Student: The target is an allene oxide cyclase barrel-like domain-containing protein from Streptomyces: MANEVQGHYEVIRLHGDLTGTKRLNDGDPETGVGNKVLITEKLSRNGSKYGFSATMCTQAGGPLKPTPENPTTQLCSGVYNLDNGQVTWQNTLAVTREGVPAPWKTAITGGTGAYENARGYILVNGEKRDYTVYLVRTSSS

The starting nanobody, numbered sequentially along its chain, is: QLQLVESGGGLVQAGGSMRLSCAASRNLYFYDIGWHRQAPGKQRELVAKIDVQGTNYADSVKGRFTISRDNTKNTVYLQMNSLKVEDTAVYYCAAQSIFVGIIYWGQGTQVTVSS

In silico complex, binder last:
């Protein structure tokens, strides 16, 4: 099945449904640095199962109770395990008490199978759990 | 900011049933959700919680209360059956972000169980 194309990107539109969340409070009790969140999701494409994902975020800095002026820094990474291979990604986010993630770009760091040599980014709408994967199209060698 | 509004409380006879609702101002996908209660002169206690893995209940309400959620309506419910006088309390909806240690509370709804 051919992917949607926008300019020099192939585009994959995914929706996630949470299958697990876990907060681990193993970090510094005063600052929260080192605390972790684990997230798993079922991924769908056009309403049909297309894979699953796992995400880990670690609090790397900032206060235990963030504000807009003094946010908490989360370092996040994850893997989309899709029907035709894996796509890996990494980012950082500034998180405040106003809290939920805004739409943002996250870097594709690699892949396997159909996504070997993957470059590009994922546009994340965290509130809607919509993930748009923008893969740089490879030229023929 | 997340806002939570409880409704459905009131007066009920012992042995009766009541359903509480908690409407959220945004989706609750990345929140741990629970109902708590506080009886006069007592500390607030967890009654029921729901996350993506399932539900948990305090021993005092197990088998009588059921927590559920409707993600399309951003609403969490507490169905309370076989009510006892000792269930009399102010019931609060609570949501805790999985990313930070901030808990959001509703304003509470009174449940009074008469004998």
């Amino acid at each position: 099945m051919a992917n949607e194309v926008q300019g020099h990107y192939e585009v994959i539109r995914l929706h996630g449904d949470l299958t697990g969340t876990k907060r681990l409070n193993d970090g510094d009790p005063e600052t929260g640095v080192g605390n972790k969140v684990l997230i798993t999701e079922k991924l769908s494409r056009n309403g049909s199962k297309y894979g699953f994902s796992a995400t880990m975020c670690t609090q790397a800095g900032g206060p235990l109770k963030p504000t807009p002026e003094n946010p908490t820094t989360q370092l996040c990474s994850g893997v989309y395990n899709l029907d035709n291979g894996q796509v890996t990604w990494q980012n950082t986010l500034a998180v405040t008490r106003e809290g939920v993630p805004a739409p943002w770009k996250t870097a594709i760091t690699g892949g396997t199978g159909a996504y070997e040599n993957a470059r590009g980014y994922i546009l994340v709408n965290g509130e809607k759990r919509d993930y748009t994967v923008y893969l740089v199209r490879t030229s023929s060698s | 900011q997340l806002q939570l509004v409880e409704s459905g409380g009131g007066l009920v006879q012992a042995g009766g049933s009541m359903r509480l609702s908690c409407a959220a101002s945004r989706n609750l996908y990345f929140y741990d959700i629970g109902w708590h209660r506080q009886a006069p002169g007592k500390q607030r206690e967890l009654v029921a919680k729901i996350d993506v893995q399932g539900t948990n209940y305090a021993d005092s309400v197990k088998g009588r209360f059921t927590i559920s959620r409707d993600n399309t309506k951003n609403t969490v419910y507490l169905q309370m059956n076989s009510l006892k006088v000792e269930d009399t309390a102010v019931y609060y909806c609570a949501a805790q972000s999985i990313f930070v240690g901030i808990i959001y509370w509703g304003q509470g709804t009174q449940v009074t169980v008469s004998s």

Tutor: Every structure and outcome we discuss is computed rather than measured.

Student: If the binder carries Phe30Met, would you predict stronger or weaker binding?

Tutor: Neither; it is comparable, so the starting design stays as the reference. In CDR1, Phe30 rests against the target's Leu18 and Ile39. Methionine keeps only Ile39, and the binder's Ile98 and Phe99 lose touch with that residue. Another hydrophobic side chain seems acceptable here.

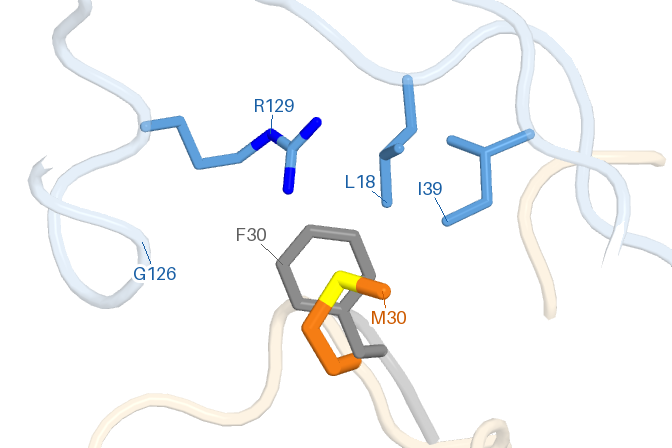
Phe30Met is shown with the old side chain gray, the new one orange, and target residues Leu18, Ile39 and Arg129 blue. Dashes in these pictures mark polar contacts in a single prediction; a bond that most other predictions lack is treated as absent in the text.

Student: Would Ile98Glu be a step backward?

Tutor: Yes, predicted binding worsens greatly. In CDR3, Ile98 nestles against the target's Thr21, Val37 and Ile39, and its backbone hydrogen-bonds to Arg23. With glutamate, no reliable binding arrangement emerges, plausibly because burying a charge on this largely nonpolar patch is costly.

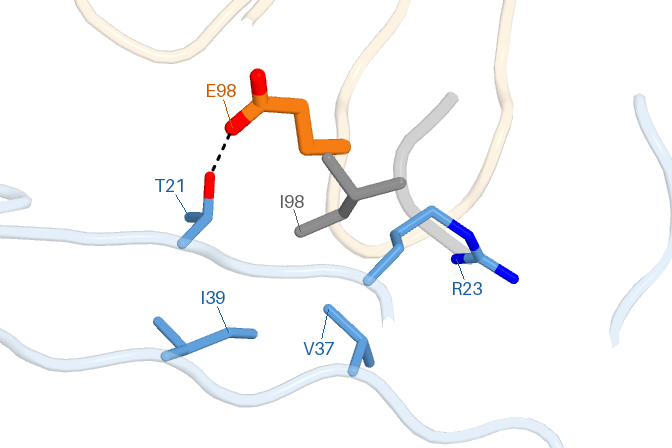
Ile98Glu is shown with target residues Thr21, Arg23, Val37 and Ile39.

Student: Would Tyr29Ile+Phe30Leu be expected to raise or lower binding?

Tutor: Raise it, most likely, and this becomes the reference. Ile29 gives up tyrosine's hydrogen bond to target Arg129 but still lies against it and adds Leu18. Leu30 keeps target Leu18 and trades Ile39 for Arg129. The smaller aliphatic pair may fit this surface better, though neither mutation can be credited alone.

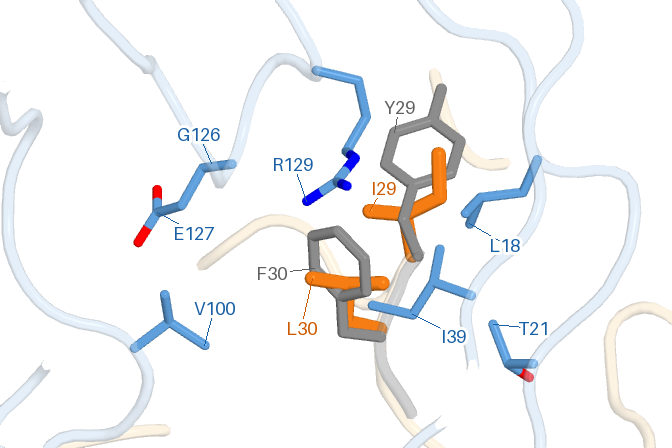
Tyr29Ile+Phe30Leu is shown with target residues Leu18, Ile39 and Arg129.

Student: Does Val52Ile+Val100Gly+Gly101Asp retain, exceed or fall short of the reference's predicted binding?

Tutor: It falls far short, with no dependable placement on the target. In the reference, Val52 in CDR2 lies along the target strand around Thr19, Val100 meets target Pro66 and Val95, and Gly101 grazes Arg23, Leu64 and Lys65. Losing valine's packing or glycine's flexibility could unsettle CDR3, but the effects cannot be separated.

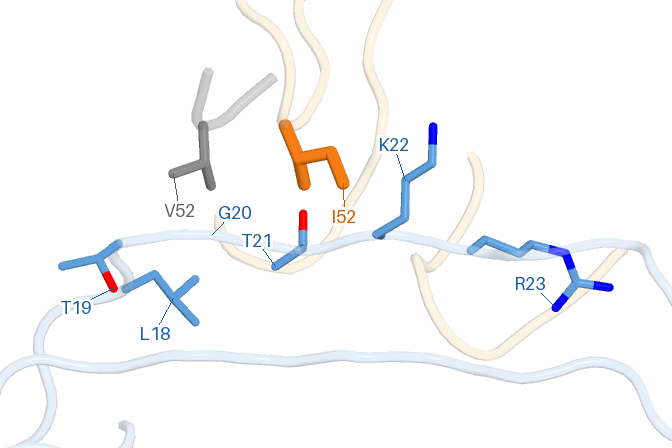
Val52Ile is overlaid on the earlier design's pose, beside target residues Leu18 through Arg23.

Student: In your opinion, does Leu30Ile+Gly101Ala+Tyr104Leu push affinity up or down?

Tutor: Sharply down in the prediction, which leaves the binder's position uncertain. Leucine cannot reproduce Tyr104's side-chain hydrogen bond to the backbone of target Arg97. Altered branching at binder position 30 or an added methyl at 101 might also disturb the fit.

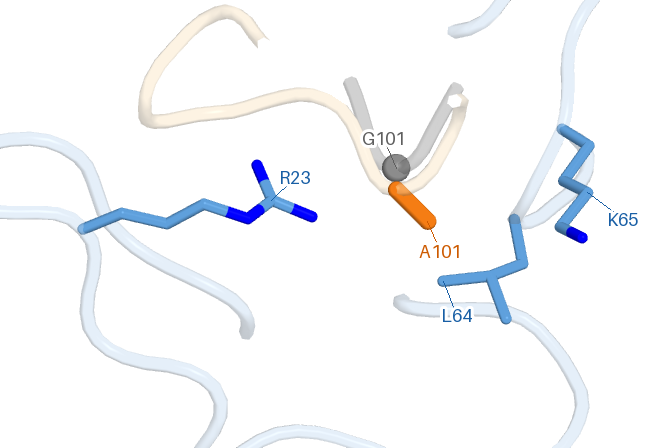
Gly101Ala is overlaid on the earlier design's pose, beside target residues Arg23, Leu64 and Lys65.

Student: Would you expect Gln96Glu+Phe99Met+Val100Thr to loosen the binder's hold?

Tutor: No, the modelled hold tightens, making this the reference. Met99 sheds phenylalanine's packing against target Val37 and Cys57 but keeps its backbone hydrogen bond to Arg23. Thr100 exchanges valine's packing for its own backbone bond to that arginine, which Glu96 now brushes. The binder's Gln1 also gains a hydrogen bond to target Arg97. Better polar pairing around Arg23 may outweigh the lost packing.

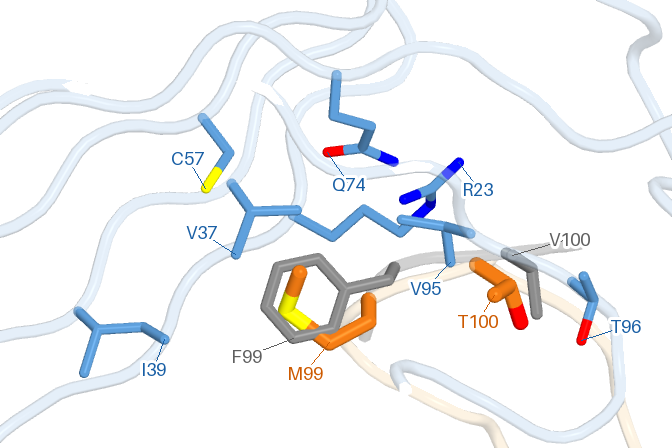
Phe99Met+Val100Thr is shown with target residues Arg23, Val37, Cys57 and Val95.

Student: With Met99Ser+Gly101Tyr, would you predict a stronger or weaker binder?

Tutor: Much weaker, with no convincing complex. Met99 bonds to target Arg23 through its backbone, which serine could also do in principle. The trouble may instead be the lost hydrophobic bulk, or a large ring where Gly101 only skims that arginine.

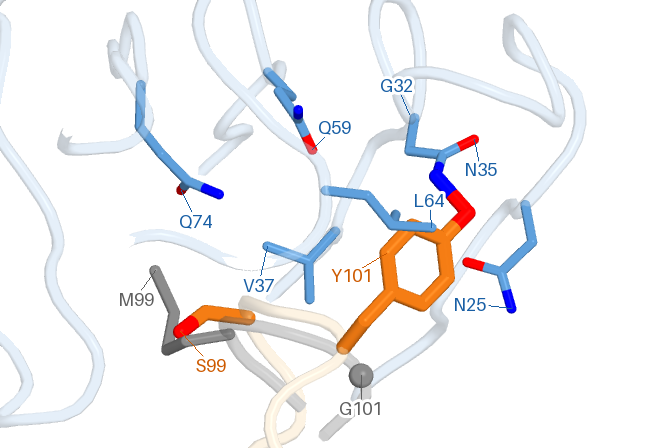
Met99Ser+Gly101Tyr is shown with target residues Asn25, Val37, Leu64 and Gln74.

Student: Would Arg26Lys+Val52Ala set the binder back?

Tutor: Yes, computed binding worsens. Lys26 preserves arginine's hydrogen bond to the backbone of target Glu98 but loses the salt bridge to Glu127, despite having the same charge. Ala52 touches target Gly20 instead of Leu18 and Thr19. Either loss could be responsible.

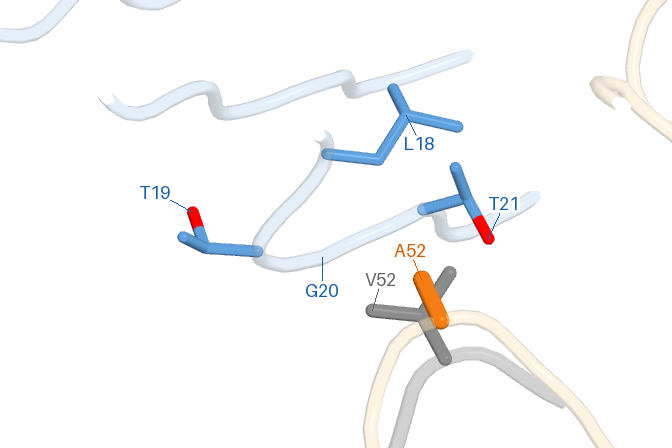
Val52Ala is shown with target residues Leu18, Thr19, Gly20 and Thr21.

Student: Should Leu30Ile+Ser97Thr+Ile102Val raise or lower predicted binding?

Tutor: Lower it, most likely by a lot. Binder residue 30 leaves target Leu18 for Glu127, a poorer partner for a hydrophobic group. Thr97 makes only glancing contact, and Val102 still meets target Arg97. The binder's Gln1 and Arg26 lose their hydrogen bonds to the target's Arg97–Glu98 loop, suggesting that conservative mutations can disturb contacts elsewhere.

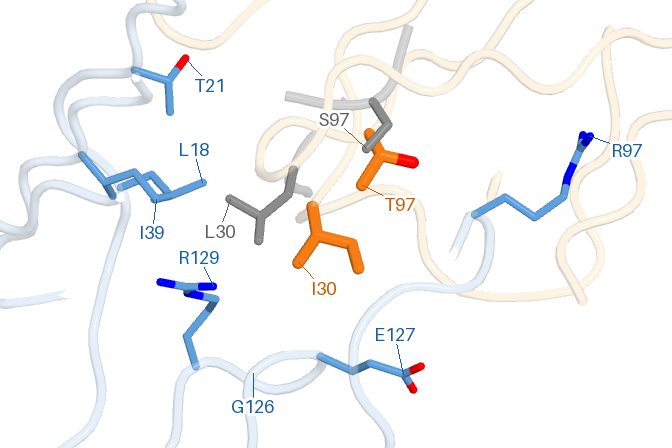
Leu30Ile+Ser97Thr is shown with target residues Leu18, Arg97 and Glu127.

Student: Does Ile98Trp+Thr100Met match, exceed or fall short of the reference?

Tutor: Its predicted binding falls far short, and it finds no trustworthy docking position. Both original residues make backbone hydrogen bonds to target Arg23, with Ile98 also against Thr21. Bulkier side chains may push this stretch out of bonding range.

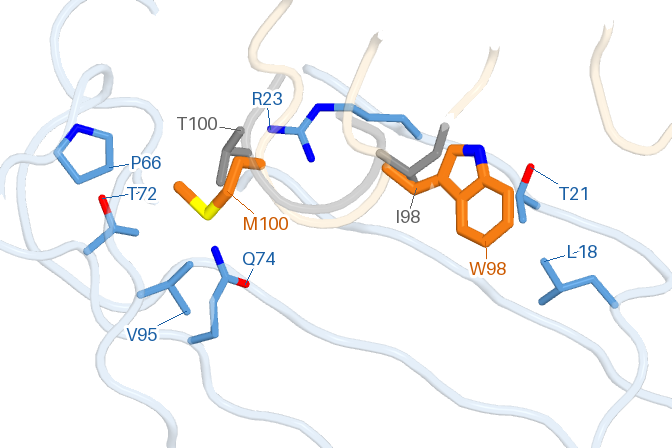
Ile98Trp+Thr100Met is shown with target residues Thr21, Arg23, Pro66 and Val95.

Student: Which way does Thr100Trp+Gly101Trp move the modelled affinity?

Tutor: Far down. Trp100 reaches a target patch including Gln74, Leu93 and Val95, while Trp101 lies against Arg23, Asn35 and Lys36 and hydrogen-bonds to Asn25. The binder shifts, and its Asp32 and Glu96 gain salt bridges to Arg23. However, the backbone bonds from positions 99 and 100 to that arginine vanish, and they may matter more than the added contacts.

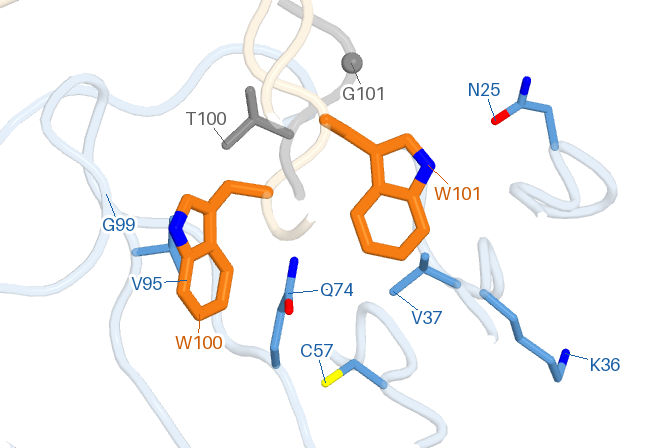
Thr100Trp+Gly101Trp is shown with target residues Asn25, Lys36, Gln74 and Val95.

Student: Would you expect Asp32Gln to loosen the hold?

Tutor: No, the predicted hold is about the same, and the reference stays. Asp32 only grazes target Thr21, and glutamine has no consistent partner, so there seems little to lose.

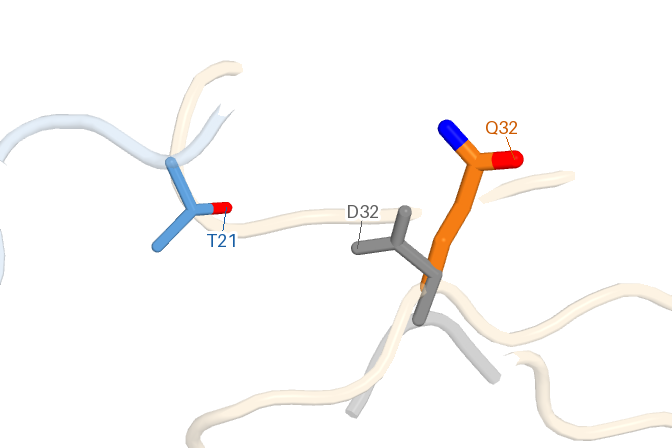
Asp32Gln is shown with target residue Thr21.

Student: Would you call Leu30Asp+Gly101Asp a stronger or weaker binder?

Tutor: Far weaker by prediction, without a well-defined complex. Aspartate at 30 puts charge where leucine meets the target's nonpolar Leu18. At 101 it might seem a good partner for target Arg23, but the loop may need glycine's small size or backbone freedom.

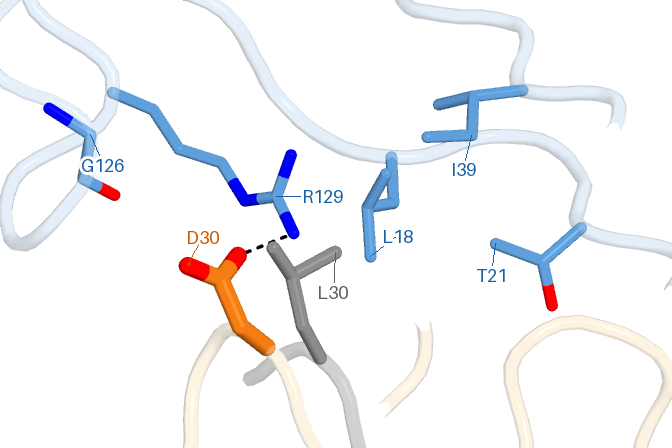
Leu30Asp is shown with target residues Leu18, Ile39 and Arg129.

Student: Would Met99Leu+Thr100Ser be a step backward?

Tutor: Yes, expected binding worsens. Both positions keep their backbone hydrogen bonds to target Arg23, so the contacts do not explain the decline.

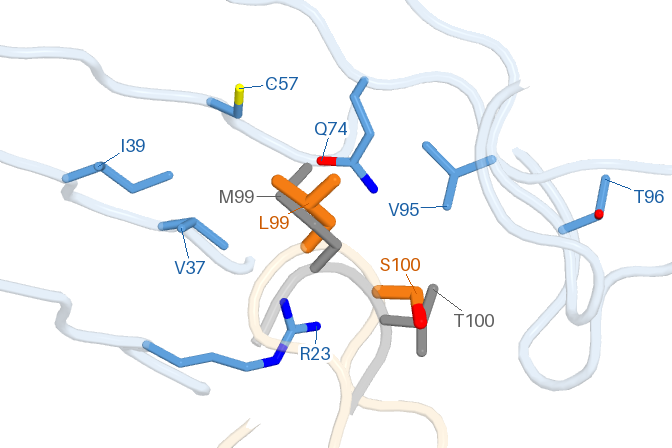
Met99Leu+Thr100Ser is shown with target residues Arg23, Val37, Cys57 and Val95.

Student: Is Ser97Arg+Ile102Val expected to raise or lower binding?

Tutor: Lower it, most likely. The new arginine exchanges serine's faint contact with target Arg23 for equally faint ones around Glu98 and Glu127, forming no salt bridge. Val102 loses isoleucine's packing against target Arg97, and the binder's Arg26 loses its bond to Glu98's backbone. New Met99 contacts with target Val37 and Cys57 apparently cannot compensate.

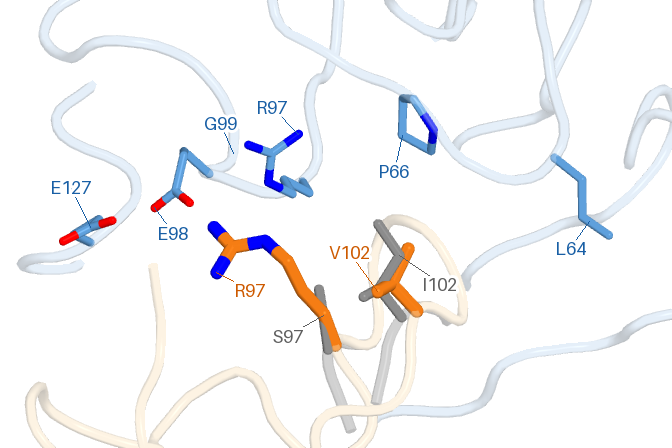
Ser97Arg+Ile102Val is shown with target residues Pro66, Arg97, Glu98 and Glu127.

Student: Does Gly54Asp retain, exceed or fall short of the reference's binding?

Tutor: It is predicted to exceed it, and becomes the reference. Neither residue at this CDR2 position touches the target steadily. The binder's Met99 gains packing against target Val37, so the effect may be indirect, but the contacts offer no clear cause.

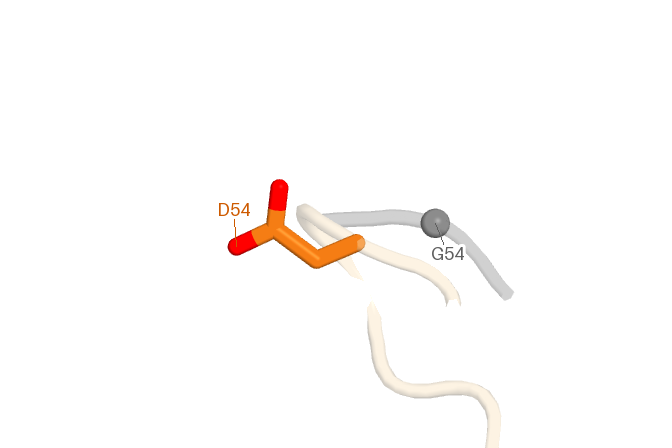
Gly54Asp is shown with no target residue near enough to draw.

Student: Which design is best overall?

Tutor: The one carrying Tyr29Ile+Phe30Leu+Gly54Asp+Gln96Glu+Phe99Met+Val100Thr, which has a confidently modelled interface and is predicted to bind far better than the start: QLQLVESGGGLVQAGGSMRLSCAASRNLILYDIGWHRQAPGKQRELVAKIDVQDTNYADSVKGRFTISRDNTKNTVYLQMNSLKVEDTAVYYCAAESIMTGIIYWGQGTQVTVSS

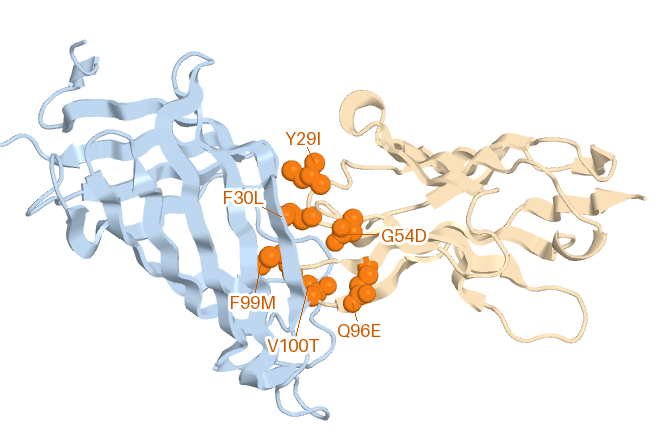
The whole final complex is shown with the target pale blue, the binder pale orange, and side chains that differ from the start as orange spheres.

Student: What does this target want from a binder?

Tutor: The predictions favor a CDR3 whose backbone at 98 to 100 hydrogen-bonds to target Arg23, with moderately sized side chains: Ile98 against the target's Thr21 and Val37, Met99 against Val37, and Thr100 against Pro66. They also favor aliphatic Ile29, Leu30 and Val52 around target Leu18. The target's Arg97–Glu98 loop takes polar bonds from the binder's Gln1, Arg26 and Tyr104, plus packing from Ile102. Away from the contact surface, aspartate is preferred to glycine at 54.

They disfavor glutamate at binder position 98. Bulky residues at 98 or 100, isoleucine or aspartate at 30, valine at 102 and every replacement tried for Gly101 also look worth avoiding, although those warnings come only from combined mutations.